Interface edits in a minibinder against a bacterial (2Fe-2S) ferredoxin domain-containing protein

The target was a bacterial (2Fe-2S) ferredoxin domain-containing protein: MGKQDTSDLPNLGDLRHEEQRCLAICAGKKCAKAGSTLILHAAQTALQEVGLDSSTRIVLTRCQDQCEDGPVVTVVPGGYPYLNMRSQDMRPIVTSHIRDGVPVADLLPRRWRRRLERGTE

The starting design was an 82-residue minibinder: DLEEIFEEIEKYLPEEEREEFKEYFEEVLKKAKDGFSEYLYQFFLLLYAWIIDNYEKNGTFSESILDYLRQSFILLLIALDD

Here is the predicted structure of the unmutated complex.
């Protein structure tokens, strides 16, 4: 009954039609070695703290092509890539982005921060 | 030791799920190398502490919690792979 093994992980693009908010955790080899297991634990814990663990999917994906900056978590919909993740970064992402729908600009790459700033003007 | 920690974790798993997780753990041991021993120990202690806390609050594991556990092993096996 193991539905997700190493060879069956989706690509990030396979989630583009996902209506439910999703934390896509990169399981590429570099990200896994950089500590994605601890990021997964932080995600599960943070979702449970706010009561969203049954309504928010955590999905392991194949390499998201950002693994030089691992660990990587991308929020879907929108494709917001949180790079160089530390365990403590997950709680702000869960509370602001997942629960409240507001991306955490300070944790996003510079390009995404600029994109969000232009969108709010 | 890792095997003792896993045996304690296994007690909390639903009986029908235990063989699946035992297979994951056996693969972890097969792939383990000297450079990962402290990391593995810390990870399993973290997982065990989390499992006890969750069990005391909720009494059993939902399917989403079982999926989290499966994802944890999958990531760990990828990290251990050469």
């Amino acid at each position: 009954m193991g539905k997700q093994d190493t060879s069956d992980l989706p690509n990030l693009g396979d989630l583009r039609h996902e209506e439910q908010r999703c934390l896509a955790i990169c399981a590429g080899k570099k990200c896994a070695k950089a500590g994605s297991t601890l990021i997964l634990h932080a995600a599960q814990t943070a979702l449970q703290e706010v009561g969203l663990d049954s309504s928010t999917r955590i999905v392991l994906t194949r390499c998201q092509d950002q693994c030089e900056d691992g660990p990587v978590v991308t929020v879907v919909p929108g494709g917001y890539p949180y790079l160089n993740m530390r365990s403590q970064d997950m709680r702000p992402i869960v509370t602001s982005h997942i629960r409240d729908g507001v991306p955490v600009a300070d944790l996003l790459p510079r390009r995404w921060r600029r994109r969000l700033e232009r969108g709010t003007e | 030791d890792l095997e003792e920690i896993f045996e304690e974790i296994e007690k909390y798993l639903p009986e029908e799920e235990r063989e699946e997780f035992k297979e994951y753990f056996e693969e972890v041991l097969k792939k383990a190398k000297d450079g990962f021993s402290e990391y593995l120990y810390q990870f399993f202690l973290l997982l065990y502490a989390w499992i006890i806390d969750n069990y005391e609050k909720n009494g059993t594991f939902s399917e989403s919690i079982l999926d989290y556990l499966r994802q944890s092993f999958i990531l760990l096996l990828i990290a251990l792979d050469d």

All structures and binding effects described here were predicted by computation, and none was measured.

1. The first step, D81E, left predicted binding essentially unchanged. This residue in the binder's terminal loop formed a backbone hydrogen bond to target Lys33 as either aspartate or glutamate, and such a bond would be expected to depend little on side-chain length. The starting design remained the incumbent, the best design so far and the basis for the next edit.

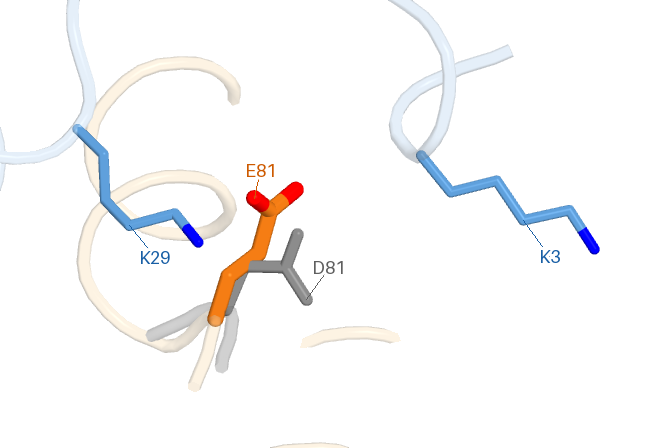
The D81E edit beside target Lys3 and Lys29, with the old side chain in gray, the new one in orange and target residues in blue. In every panel, a dashed line is a polar contact in that particular model; the description keeps to bonds found in a majority of the models.

2. Y68K caused a large predicted loss and was discarded. On binder helix 4, Tyr68 had rested against target Leu40, His41 and Gln44 and hydrogen-bonded to His41. Lysine kept Gln44 and reached target Ile58, but gave up Leu40 and His41. A flexible, charged chain probably could not replace a ring offering both a broad face and a hydroxyl, and new contacts elsewhere with target Leu38 and Lys33 did not compensate.

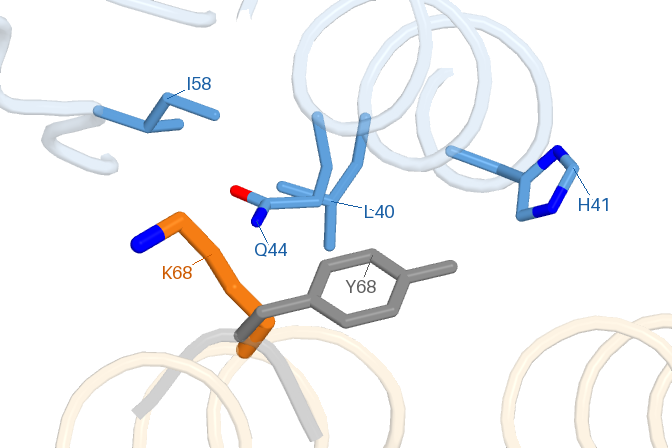
The Y68K edit with target Leu40, His41, Gln44 and Ile58.

3. With F25K, the design was predicted to bind more weakly, so the incumbent stood. Neither residue at this helix 2 position made a lasting contact with the target, and the only addition, between binder Ala79 and target Lys33, did not explain the loss. Replacing a hydrophobic ring with a charge may have disturbed the binder's own packing.

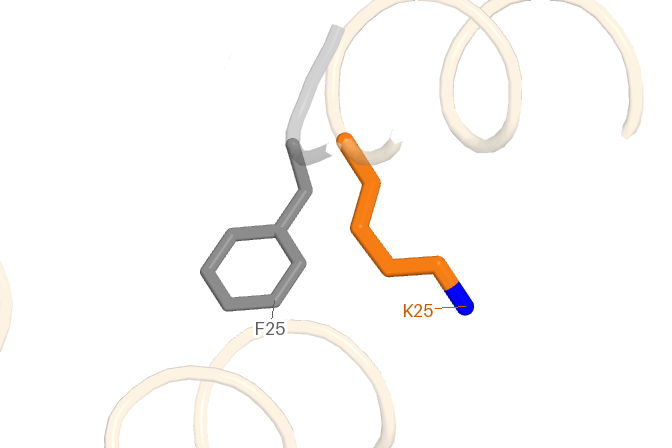
The F25K edit, with no target residue near enough to be drawn.

4. Y68Q+D82Y was predicted to bind far more weakly and was rejected. In the incumbent, Tyr68 engaged target Leu40, His41 and Gln44, while the terminal Asp82 made a backbone hydrogen bond to target Lys29. The variant could not be placed reliably on the target, so its contacts were unknown. Step 2 made the loss of Tyr68 a plausible cause, although neither edit was tested alone.

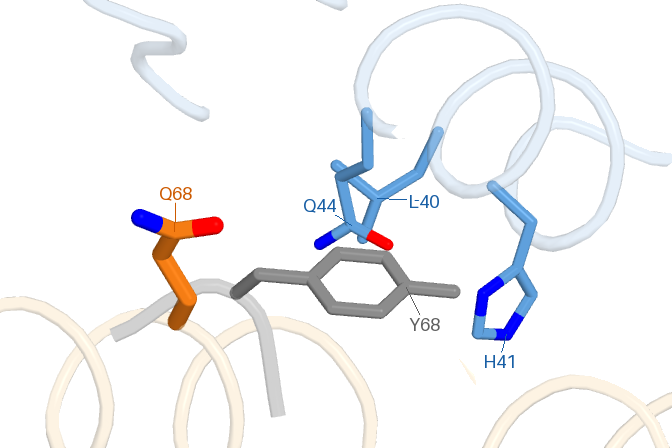
The Y68Q edit with target Leu40, His41 and Gln44.

5. A predicted loss followed L75A, and leucine was retained. From binder helix 4, Leu75 had reached target Ala27, Ser36, Thr37, Leu40 and Leu60, whereas alanine reached only Thr37. The methyl group presumably left this largely nonpolar patch underfilled. Binder Ile78 picked up target Ala27, but the backbone bond from binder Asp81 to target Lys33 disappeared.

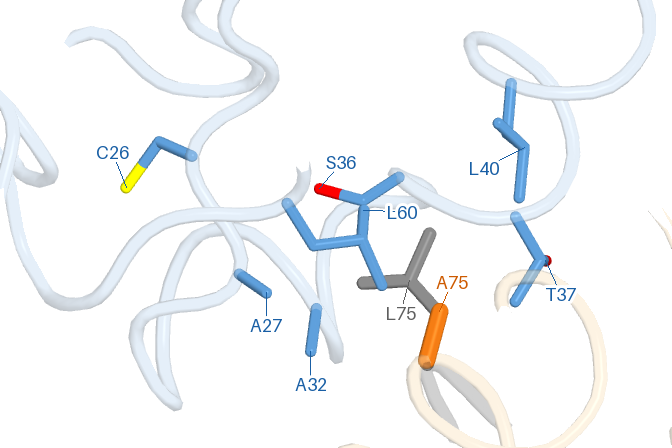
The L75A edit among target Cys26, Ala27, Ala32, Ser36, Thr37, Leu40 and Leu60.

6. D82N made no appreciable difference to predicted binding and was not adopted. Asparagine at the binder's last position preserved the backbone hydrogen bond to target Lys29. The side chain's negative charge therefore seemed to contribute little, despite the nearby lysine.

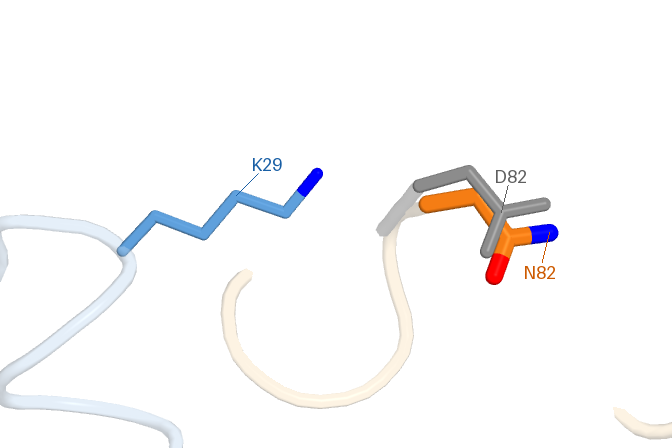
The D82N edit beside target Lys29.

7. The pair S64E+S72N gave a predicted loss and was dropped. On binder helix 4, Ser64 had only grazed target Asp53, and glutamate stayed at the margin of target Asp53 and Ser54. Binder Ser72 had lightly brushed target Thr37 and Leu40, while asparagine settled against Leu40. Repulsion between acidic groups or a polar amide crowding a hydrophobic surface could each have been responsible.

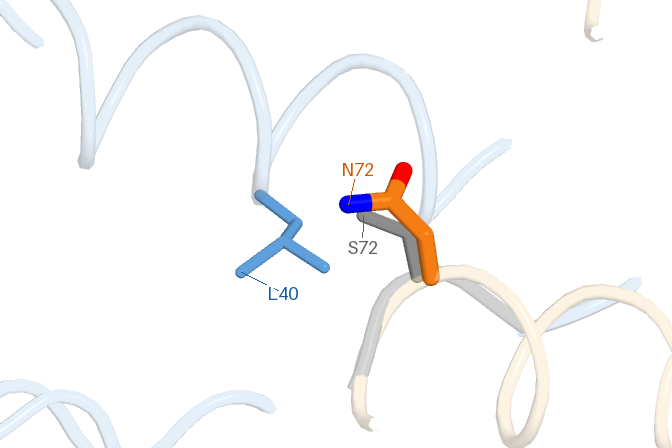
The S72N edit beside target Leu40.

8. Predicted binding held level with Y39S, leaving the incumbent in place. Tyr39, on binder helix 3, had made only glancing contact with target Thr37, and serine made none that persisted. The hydrogen bond from binder Asn54 to target Gln48 also vanished, suggesting that neither it nor this peripheral ring was essential.

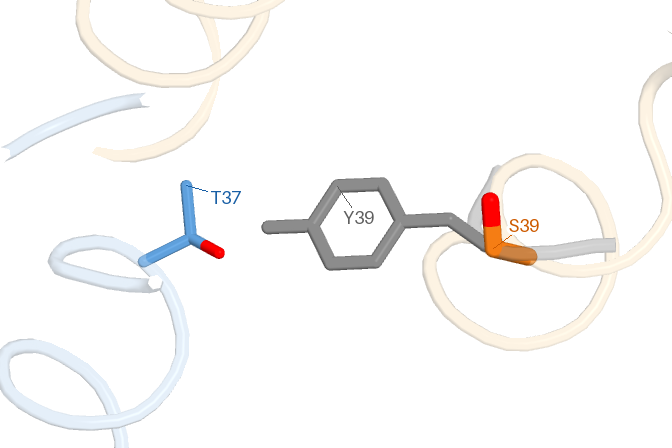
The Y39S edit beside target Thr37.

9. Q71F produced neither a predicted gain nor a loss and was set aside. Gln71, on binder helix 4, had hydrogen-bonded to the backbone of target Ile58 and leaned against Leu60 in the same strand. Phenylalanine could not make that bond, but lay against target Leu40, Ile58 and Leu60. The added nonpolar contact may have offset the missing polar one.

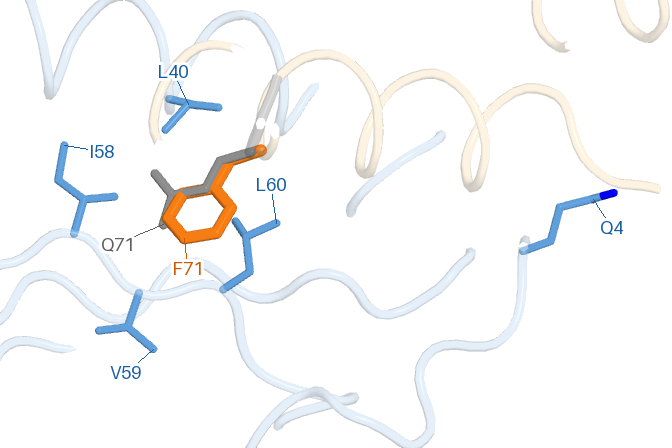
The Q71F edit with target Gln4, Leu40, Ile58, Val59 and Leu60.

10. The W50S variant was predicted to bind more tightly and became the incumbent. On binder helix 3, Trp50 had stretched across target His41, Gln44 and Gln48, whereas serine hydrogen-bonded to His41. Binder Ser64 also gained a hydrogen bond to target Asp53, while binder Asn54 lost its bond to target Gln48. This polar face of the target helix apparently suited a small hydroxyl better than a bulky indole, perhaps because the binder could settle differently.

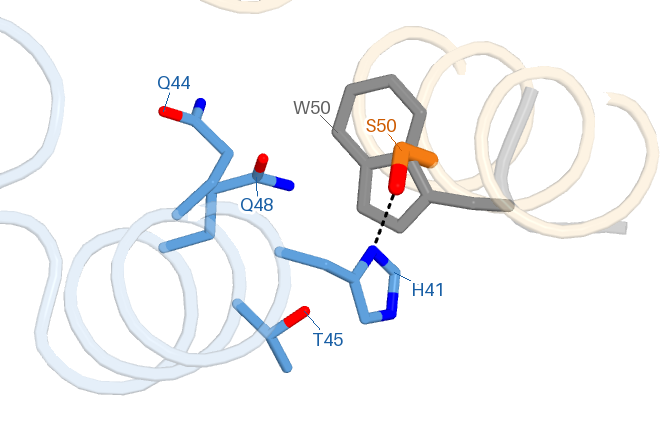
The W50S edit with target His41, Gln44, Thr45 and Gln48.

11. Added to W50S, Q71N was neutral for predicted binding and was not kept. The shorter amide preserved both the hydrogen bond to the target's Ile58 backbone and the contacts with target Leu40 and Leu60, which probably explained the tolerance. Elsewhere, binder Leu77 met target Gln4, and binder Tyr24 parted from target Lys3.

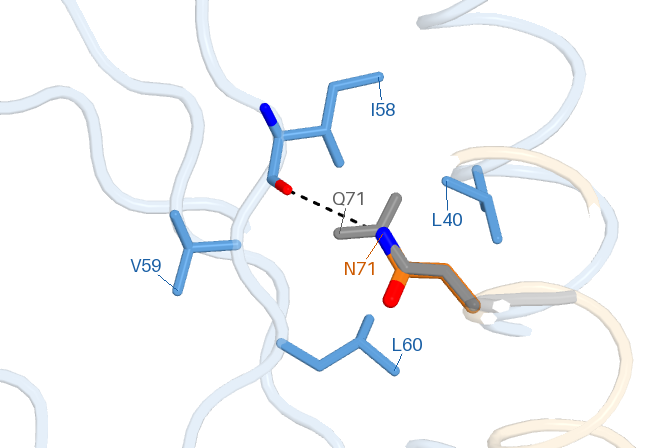
The Q71N edit with target Leu40, Ile58, Val59 and Leu60.

12. E27D was predicted to bind about as tightly as the incumbent, which stayed. Glu27, on binder helix 2, had lain against target Lys3, but the shorter aspartate had no regular partner, and binder Tyr24 also lost Lys3. Contacts between this helix and the target's N-terminal loop thus appeared dispensable.

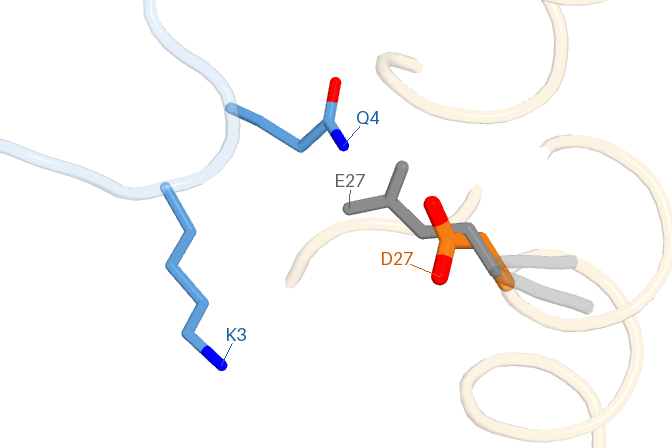
The E27D edit near target Lys3 and Gln4.

13. No clear change in predicted binding came from A79S, so alanine remained. Near the end of binder helix 4, both residues touched target Ala32 and made a backbone hydrogen bond to target Lys33. The added hydroxyl seemed to be accommodated without finding a useful partner.

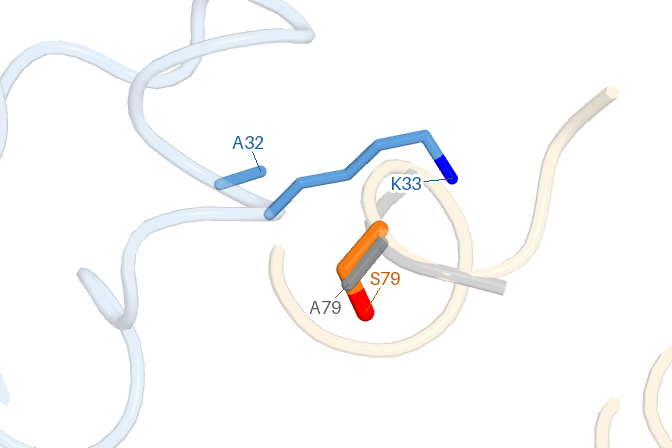
The A79S edit beside target Ala32 and Lys33.

14. Q71M roughly matched the incumbent in predicted affinity and did not replace it. Methionine surrendered the hydrogen bond to the target's Ile58 backbone and instead made nonpolar contact with that residue, while retaining target Leu40 and Leu60. As with phenylalanine, the site appeared to accept hydrophobic packing in exchange for the bond.

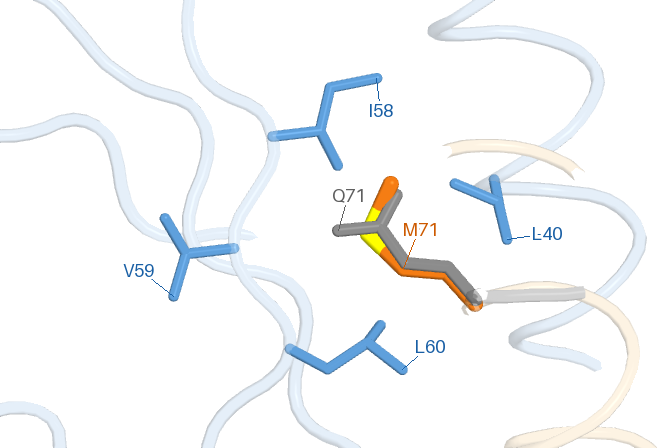
The Q71M edit with target Leu40, Ile58, Val59 and Leu60.

15. After L76I, predicted binding was much the same, and the edit was left behind. Both isomers on binder helix 4 merely skimmed target Thr37, so moving the side-chain branch probably altered little at the interface. Binder Tyr24 again lost target Lys3 without evident cost.

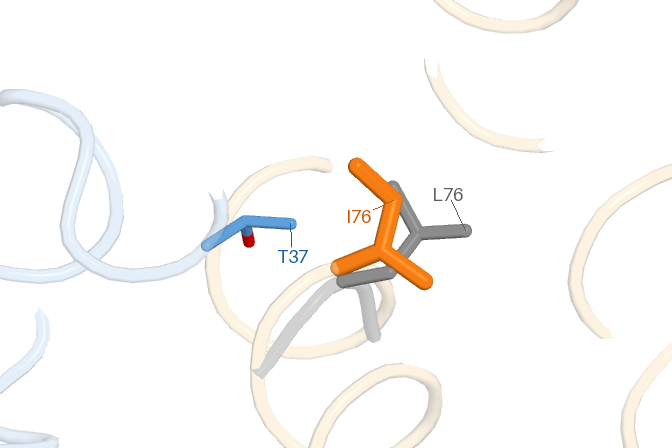
The L76I edit beside target Thr37.

16. Y68L+Q71I brought a large predicted loss and was rejected. Binder Leu68 still met target Leu40 and Gln44, but neither touched nor hydrogen-bonded to His41. Binder Ile71 contacted target Leu40, Ile58 and Leu60 without the backbone bond. Among other shifts, binder Leu47 reached target His41 and binder Ser64 lost its bond to target Asp53. Because other hydrophobic residues had been tolerated at position 71, removal of Tyr68 was the likelier cause, although isoleucine's share was not isolated.

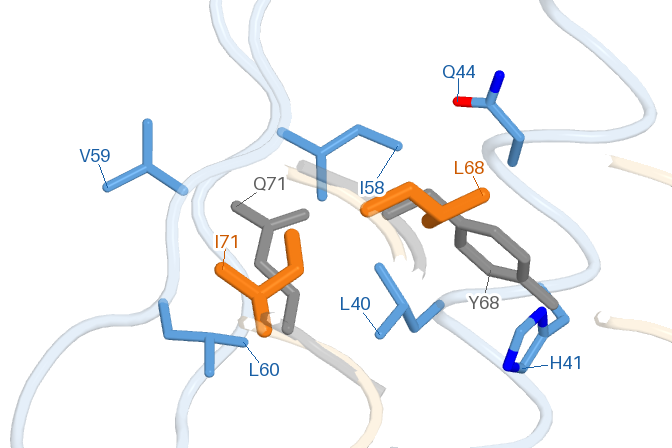
The Y68L+Q71I edits with target Leu40, His41, Gln44, Ile58, Val59 and Leu60.

17. A79D had little effect on predicted affinity and was not carried forward. Aspartate maintained the contact with target Ala32 and the backbone bond to target Lys33, but its charge seemed to earn nothing from that lysine. The bond between binder Ser64 and target Asp53 disappeared, suggesting that it was not essential to the predicted gain in step 10.

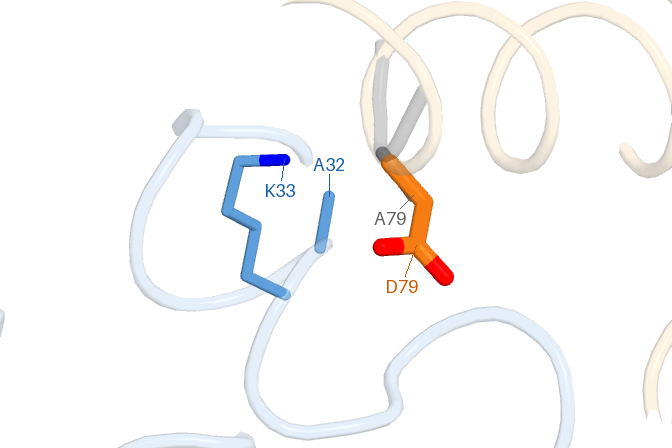
The A79D edit beside target Ala32 and Lys33.

18. Y39D+L69V yielded a predicted gain, and both edits joined W50S in the incumbent. Aspartate on binder helix 3 gave up the tyrosine's faint contact with target Thr37, while neither leucine nor valine at position 69, on helix 4, engaged the target consistently. Binder Tyr24 lost target Lys3, and binder Ser64 lost its bond to target Asp53. These contacts did not explain the gain. The neutral Y39S result argued against ring removal alone, but neither edit could be credited separately.

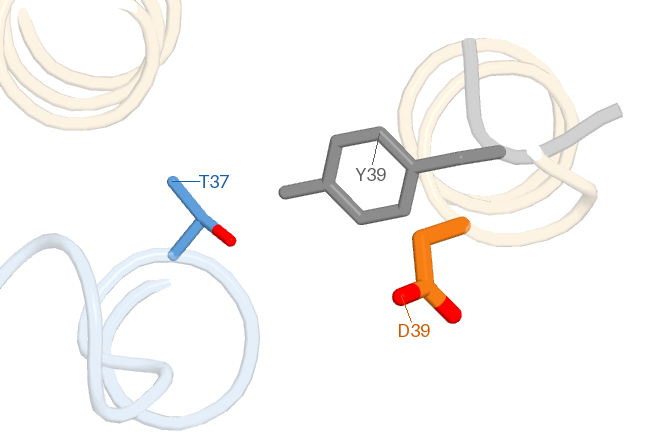
The Y39D edit beside target Thr37.

19. E23K left predicted binding about where it had been and was not retained. Glu23, on binder helix 2, had only brushed target Met1, and lysine found no stable partner. The position was presumably too peripheral for a charge reversal to matter.

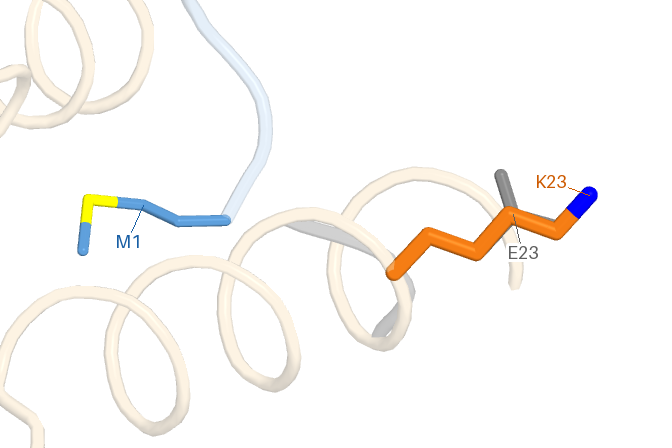
The E23K edit near target Met1.

The best design overall carried Y39D+W50S+L69V and was predicted to bind far more tightly than the start, with a confidently modelled interface. Its sequence was: DLEEIFEEIEKYLPEEEREEFKEYFEEVLKKAKDGFSEDLYQFFLLLYASIIDNYEKNGTFSESILDYVRQSFILLLIALDD

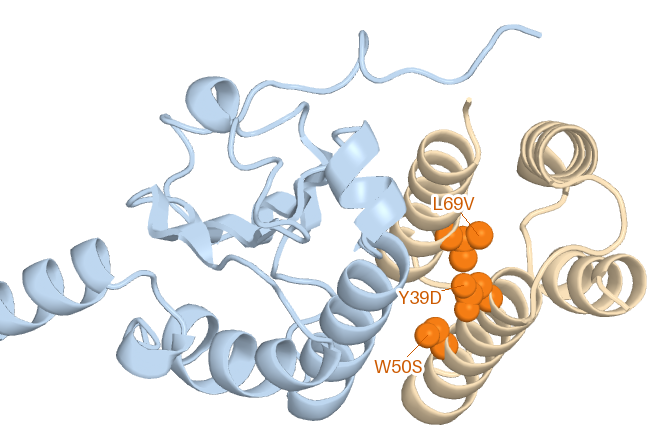
The final complex, with the target in pale blue, the binder in pale orange and the side chains changed by Y39D+W50S+L69V as orange spheres.

Taken together, the predictions favored a binder anchored through helix 4. Position 68 was best served by tyrosine, whose ring covered target Leu40, His41 and Gln44 and which also hydrogen-bonded to His41. Position 75 called for a substantial hydrophobic side chain, with leucine spanning target Ala27, Ala32, Ser36, Thr37, Leu40 and Leu60. On helix 3, a small hydrogen-bonding serine at position 50 was preferred to tryptophan opposite target His41.

Several unedited binder residues supported this core in the final model. Phe43 and Leu46 met target Thr37 and His41, respectively, Ile74 met target Leu60, and Leu77 and Ile78 reached target Gln4. Binder Asp53 and Lys57 hydrogen-bonded to target Gln48. Position 71 accepted an amide, phenylalanine or methionine against the target strand, while positions 79, 81 and 82 held target Lys33 and Lys29 through backbone bonds and tolerated each single edit tried.

The predictions argued against replacing binder Tyr68, shrinking Leu75, putting lysine in place of Phe25, or combining S64E+S72N. They favored keeping the anchors and Ser50 together with Y39D+L69V, a pair whose benefit direct contacts with the target did not explain.